# Designing a minibinder against the Clp protease subunit of Lactococcus lactis

The surface covered by this binder was a short, largely hydrophobic helix and its flanking loops, on the protease subunit of ATP-dependent Clp proteases from Lactococcus lactis. The binder was a helical miniprotein of 70 residues. All structures were computed, and every gain or loss in binding reflects a structure prediction model's assessment of the interface, not a measurement.

Target sequence: MKRKEKIVKTLKFNGTIIPDALGPVYDFIKRSNVTPKTMTDFLENAKGEDVLLSMSSGGGEITAASDMYTALKKYPGKVNVEITGNSASAATIVMLGADHVAISPVHQ

Starting binder sequence: MDLEDMSAEEIVERMFYLMIEAGLSPDEAFKVIKMILDELKEILKDLGLEEKFEEMKEIVDKYEERLKNQ

This is the structural model for those sequences.
Amino acid sequence: MKRKEKIVKTLKFNGTIIPDALGPVYDFIKRSNVTPKTMTDFLENAKGEDVLLSMSSGGGEITAASDMYTALKKYPGKVNVEITGNSASAATIVMLGADHVAISPVHQ
Amino acid sequence: MDLEDMSAEEIVERMFYLMIEAGLSPDEAFKVIKMILDELKEILKDLGLEEKFEEMKEIVDKYEERLKNQ
Repeated sequence: MKRKEKIVKTLKFNGTIIPDALGPVYDFIKRSNVTPKTMTDFLENAKGEDVLLSMSSGGGEITAASDMYTALKKYPGKVNVEITGNSASAATIVMLGADHVAISPVHQ
Repeated sequence: MDLEDMSAEEIVERMFYLMIEAGLSPDEAFKVIKMILDELKEILKDLGLEEKFEEMKEIVDKYEERLKNQ
């Protein structure tokens, strides 16, 4: 008997891509952000299982995005991206680390 | 703590402090703060805090000027 519905760990990848050092500053000013630490912590907790990135990001800092790309390429499980909003600039670097990319069917 | 409850000087000092603690140089910190203020401009305007935005911008410029004079 095959396993029932697979639970897919999902990272809400929303906001500005920033270096780890700026995380506390962005949290202080209440701006949504994603850091390389956010990505690596998420992937560690996913333990090699398939994951989903639910992405709405206008981009940000290129070096941070490259670090996330590297973490995704090293990840042994499948990485899927679902674009739920804006995706531009440095966010496209992160998407290049994914195995599959899909756009949300609901756009306005 | 909400930004609405803090003075412009408190906000700028807190941002600068957090960046120095994270290992940024003063020059790097000022560049990042200016970038953040540009991102916040419309949000602060919508919250009725446009005067506070202008005060923060003046404070950042003043601190940067002091650094150049060292």

At the start, the binder's opening loop and first helix gathered around target F28, and that helix continued past target V25, P24 and A21. The second helix lay against target L22, Y26, I29 and R31. Each new design was built from, and compared with, the best so far, called the working design.

## M6I and L24F

Both changes fell in binder loops. M6 had packed against target F28, while L24 had only grazed target A21 and L22.

The design scored about level with the start, and neither change was kept. The larger F24 settled against target A21 and L22, but I6 nearly lost touch with target F28. A gain may have offset a loss, or both may have mattered little.

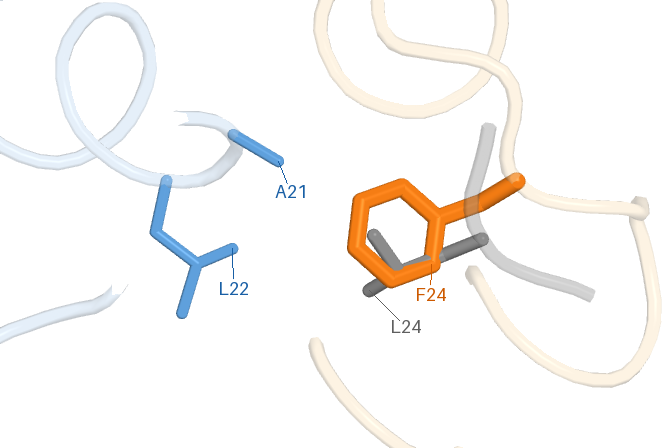
Binder L24F beside target A21 and L22, with the old side chain in gray, the new one in orange and target residues in blue. Throughout, dashed lines are the polar contacts of just the one model drawn; the text counts only contacts that most of the models share.

## L18M and I43A

L18, in the binder's first helix, had rested on target P24, V25 and F28. I43, in the second helix, had leaned on target R31.

Together the changes were predicted to be neutral and were dropped. M18 reached the same residues as leucine, plausibly because methionine is flexible and of similar size. The small A43 hardly reached target R31, at no evident cost to the pair.

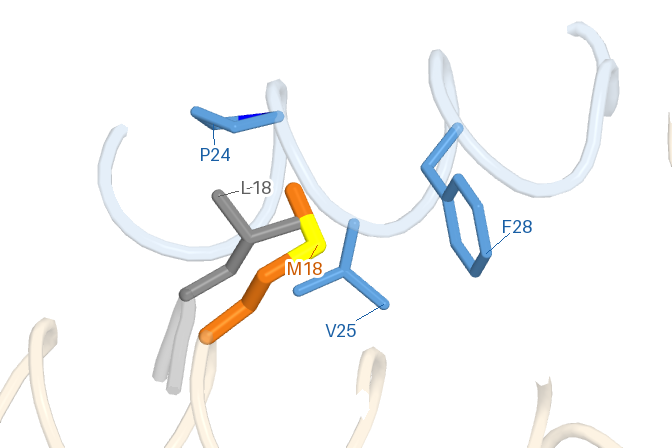
Binder L18M with target P24, V25 and F28.

## L18R and L24A

Arginine replaced the binder leucine lying across target P24, V25 and F28. Alanine replaced the loop leucine that brushed target A21 and L22.

This design ranked worse, and the model could not place it reliably on the target. A charge driven into a nonpolar patch was the likelier cause, although L24A was not tested separately.

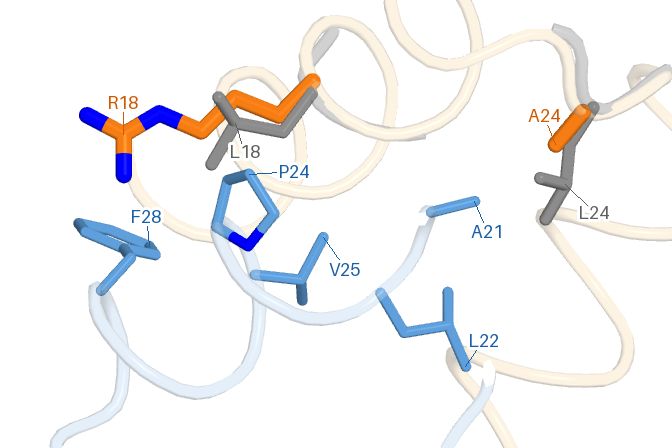
Binder L18R and L24A laid onto the earlier design's pose, with target A21, L22, P24, V25 and F28.

## R14Y and E39D

R14, in the binder's first helix, had packed against target F28. E39, in the second, had formed a hydrogen bond with target Y26.

Predicted affinity rose, and this became the working design. Y14 stayed on target F28, while the shorter D39 gave up the hydrogen bond and lay against target R31. Binder I36 gained target V25, whereas binder M15 left target I29 and binder L40 left target R31. An aromatic neighbor may have suited the phenylalanine, and an acid the arginine, but their shares could not be separated.

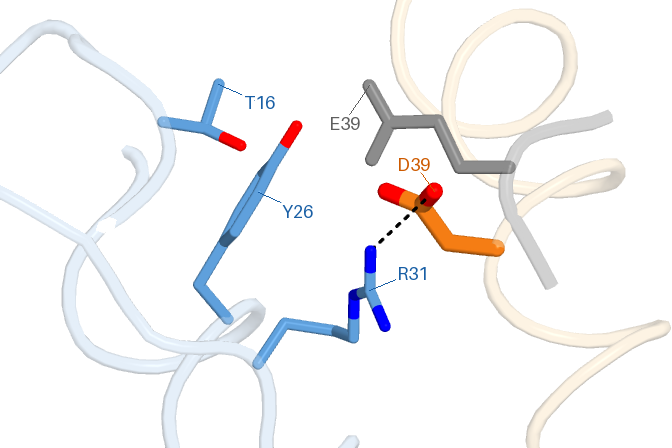
Binder E39D with target T16, Y26 and R31.

## L18F and M19F

Adjacent residues of the binder's first helix both became phenylalanine. L18 had covered target P24, V25 and F28, and M19 had touched target L22 and V25.

The result scored far below the working design, with no dependable binding arrangement. Both replacements were hydrophobic, so shape was the probable difficulty: rigid rings may not have fitted so close to the target helix.

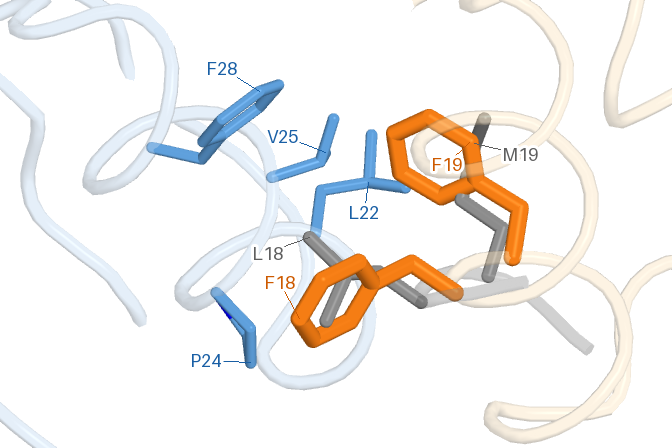
Binder L18F and M19F laid onto the earlier design's pose, with target L22, P24, V25 and F28.

## I36M

Binder I36, in the second helix, had sat against target V25 and Y26.

Methionine left the ranking essentially unchanged and was not adopted. It held those contacts and stretched to target I29, while binder I43 lost target R31. The site seemed to accept a longer, flexible side chain without rewarding it.

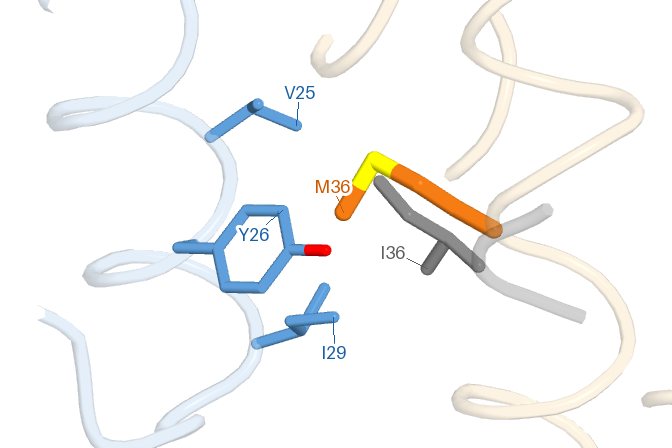
Binder I36M with target V25, Y26 and I29.

## I11V and V32S

In the binder's first helix, I11 had packed on target F28. In the second, V32 had packed on target L22.

The pair was predicted to be beneficial and was carried forward. Both smaller residues kept their partners. Further along, binder D39 gained hydrogen bonds to target T16 and Y26 and packed against that tyrosine, while binder M19 lost target V25. Trimming bulk may have let the helices settle into a better position for these polar contacts, though neither change could be credited alone.

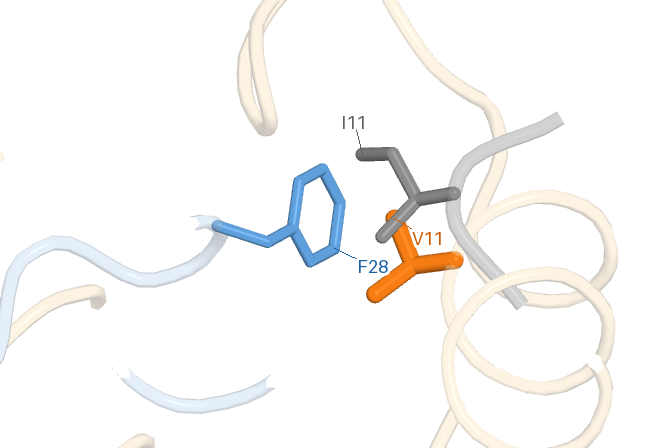
Binder I11V with target F28.

## L3P

L3, in the binder's opening loop, had touched target F28 and I29.

With proline there, predicted affinity fell. P3 retained only target F28, and the distant binder D39 lost its hydrogen bonds to target T16 and Y26, along with its packing on the latter. New contacts from binder M19 to target V25 and binder L40 to target R31 did not compensate. Proline is short and restricts the backbone, so it may have shifted how the whole binder sat.

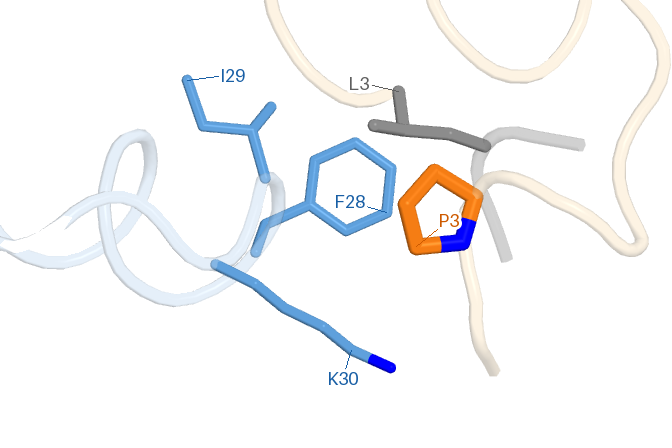
Binder L3P with target F28, I29 and K30.

## F16L and Y63E

Neither F16, in the binder's first helix, nor Y63, in its third, had made lasting contact with the target.

The design ranked worse and was set aside. The replacements also stayed clear of the target, yet binder D2 lost a salt bridge to target K30, binder V11 left target F28, and binder L18 left target P24. Binder M19 regained target V25. The aromatic residues may have supported the binder's own fold, so that removing them disturbed the interface indirectly.

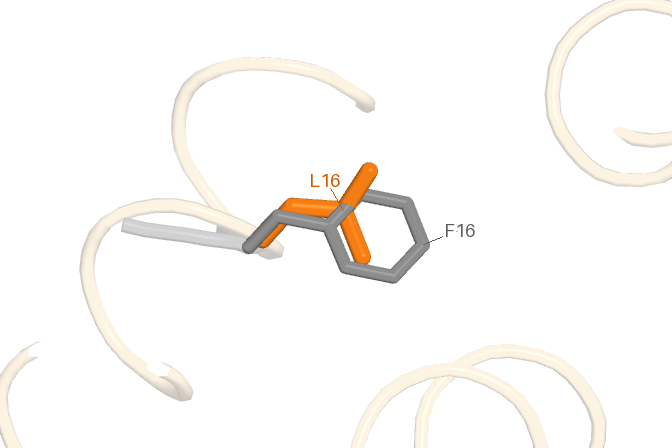
Binder F16L, with no target residue close enough to be drawn.

## L3I and L18I

Two binder leucines became isoleucine: L3, which had contacted target F28 and I29, and L18, which had contacted target P24, V25 and F28.

Although size was conserved, predicted affinity dropped sharply. I18 kept its partners, but I3 lost target F28. Packing of binder D39 on target Y26 and binder I43 on target I29 also disappeared, while binder M19 gained target V25. Isoleucine branches nearer the backbone than leucine, which may have spoiled the fit at either position.

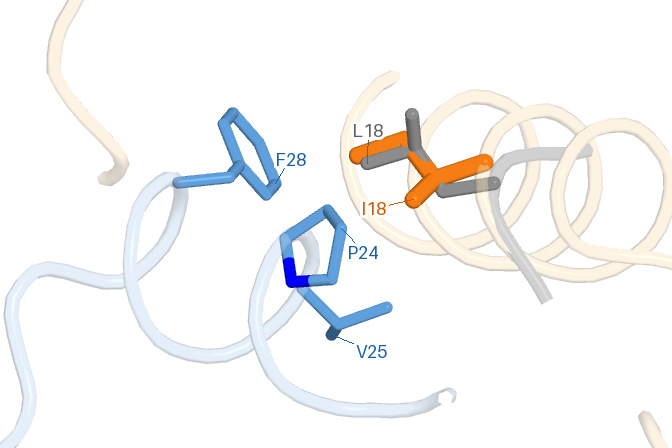
Binder L18I with target P24, V25 and F28.

## L18M and I36W

Methionine again replaced binder L18, which had lain on target P24, V25 and F28. Tryptophan replaced binder I36, which had met target V25 and Y26.

This combination ranked far worse and yielded no trustworthy model of the complex. Since L18M had been tolerated in an earlier pairing, suspicion fell mainly on tryptophan, whose broad ring system probably crowded the target helix.

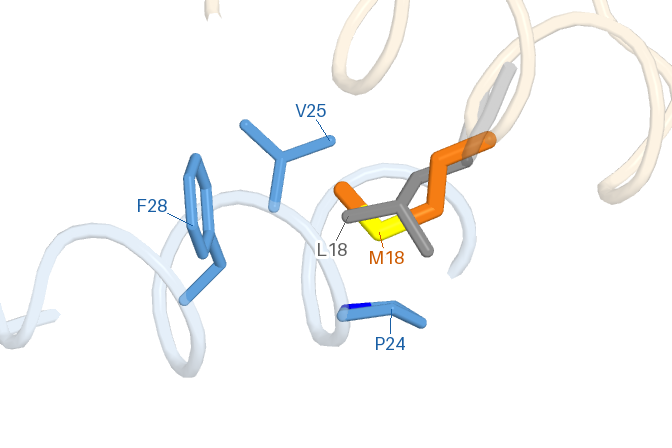
Binder L18M laid onto the earlier design's pose, with target P24, V25 and F28.

## A22K

A22, near the end of the binder's first helix, had touched target A21.

Lysine was predicted to be neutral, so the working design stood. K22 extended to target P24 as well as A21, presumably using the nonpolar stem of its side chain. Binder L18 meanwhile lost target F28, which may have canceled any benefit.

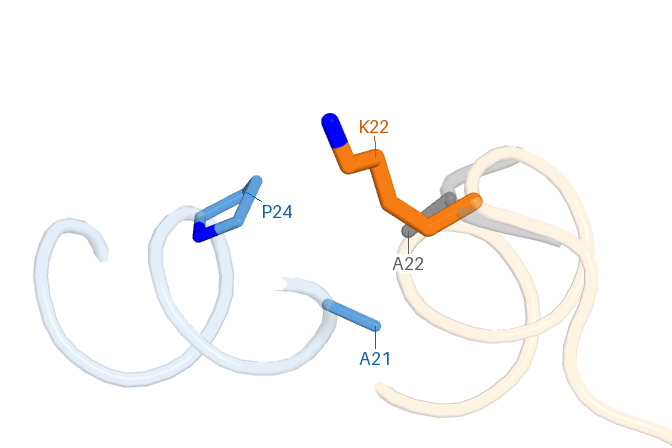
Binder A22K with target A21 and P24.

## E50T

Binder E50, in the third helix, had no persistent partner on the target.

The threonine design scored about the same and was not retained. T50 also stayed off the target, consistent with a position that contributed little to the interface.

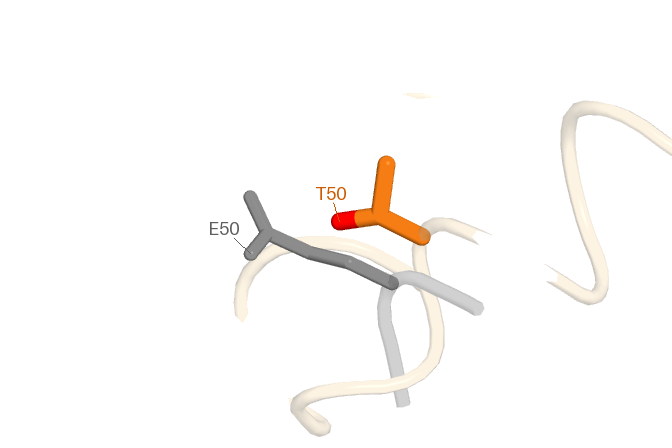
Binder E50T, with no target residue near enough to be drawn.

## I43V

In the working design, I43 of the binder's second helix had packed against target I29 and R31.

The valine version ranked better and became the working design. V43 kept only target R31, but binder M35, two helical turns away, now reached target T16 and I18. Removing a methyl group may have let the helix lean toward that loop. Alanine here had brought no gain when paired with L18M in an earlier background, so smaller was not necessarily better.

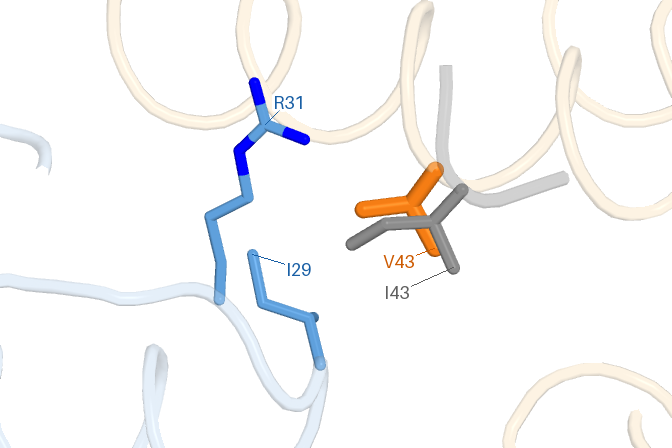
Binder I43V with target I29 and R31.

## L18W and I36F

Aromatic residues replaced binder L18, which had lain on target P24, V25 and F28, and binder I36, which by then touched target L22 and V25.

The pair was predicted to be strongly deleterious, and no convincing pose emerged. As with the earlier rings at these positions, crowding was the likely reason, though either change could have been responsible.

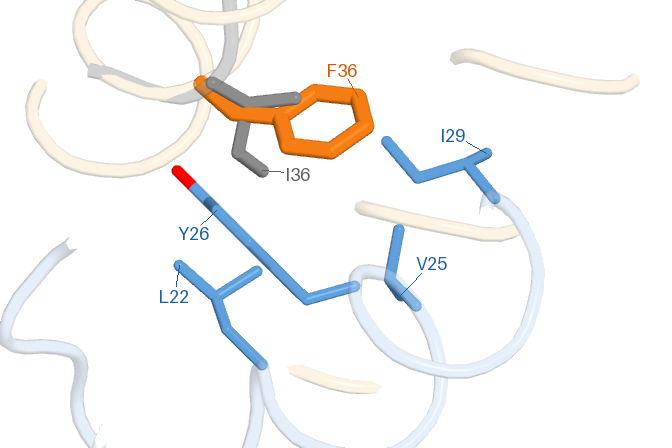
Binder I36F with target L22, V25, Y26 and I29.

## I20R and A22K

Both changes lay in the binder's first helix. I20 had made no stable target contact, and A22 had touched target A21.

This design scored above the working design and replaced it. K22 again spanned target A21 and P24, R20 stayed off the target, and binder L24 lost target A21. Because A22K alone had been neutral before I43V was adopted, the gain may have come from I20R or from the combination. The contacts did not explain it.

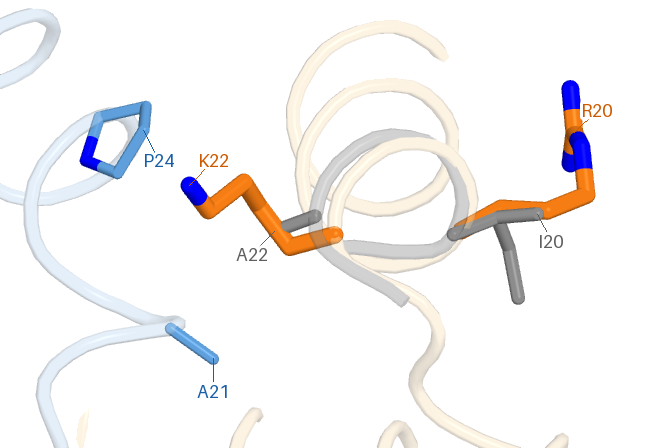
Binder A22K and I20R with target A21 and P24.

## L3P and M19A

L3, in the binder's opening loop, had rested on target F28. M19, in the first helix, had rested on target L22.

Predicted affinity fell steeply, and both changes were discarded. P3 stayed on target F28, but A19 left target L22 and merely skimmed V25. Binder M35 lost target T16 and G60, and binder D39 lost its hydrogen bond to target Y26, although binder M15 gained target I29 and binder L40 gained target R31. Proline had already been unfavorable alone, and removing methionine's hydrophobic bulk probably added to the cost.

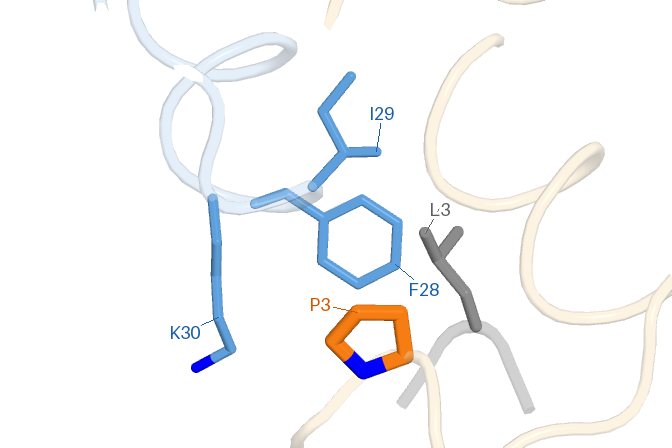
Binder L3P with target F28, I29 and K30.

## What this target wants from a binder

The best design was the one produced by I20R and A22K, which also carried I11V, R14Y, V32S, E39D and I43V. It ranked far better than the start, and its interface was predicted with confidence.

Final binder sequence: MDLEDMSAEEVVEYMFYLMREKGLSPDEAFKSIKMILDDLKEVLKDLGLEEKFEEMKEIVDKYEERLKNQ

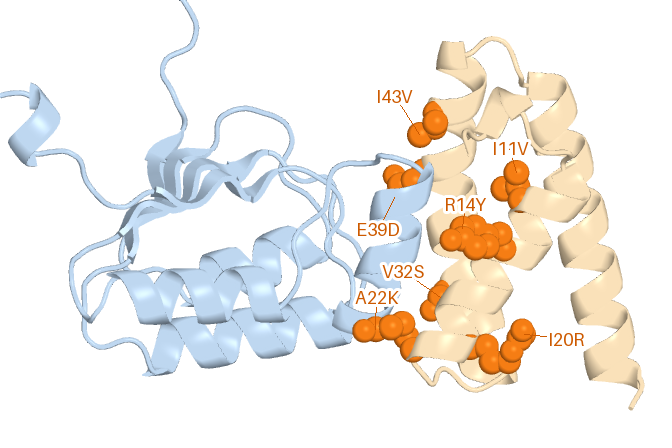
The whole final complex, with the target in pale blue, the binder in pale orange and side chains that differ from the start as orange spheres.

The predictions favored a hydrophobic cluster around target F28, supplied by binder L3, M6, V11, Y14 and M15. Along the target helix, they favored medium-sized nonpolar side chains: binder L18 on target P24 and V25, M19 on target L22, and I36 on target L22, V25 and Y26. Methionine was tolerated at binder positions 18 and 36.

Around this center, the favored design used an acid, binder D39, to form hydrogen bonds with target T16 and Y26 and a salt bridge with target R31. Binder D2 paired with target K30, and binder M35 reached target T16, G60 and E61. Compact side chains at binder positions 11, 32 and 43 accompanied predicted gains, though only valine at 43 was tested alone.

The predictions argued against proline at binder position 3. From paired changes, they also cautioned against rings at binder positions 18, 19 and 36, arginine at 18, alanine at 19, isoleucine at 3 and 18, and removal of the aromatic residues at 16 and 63.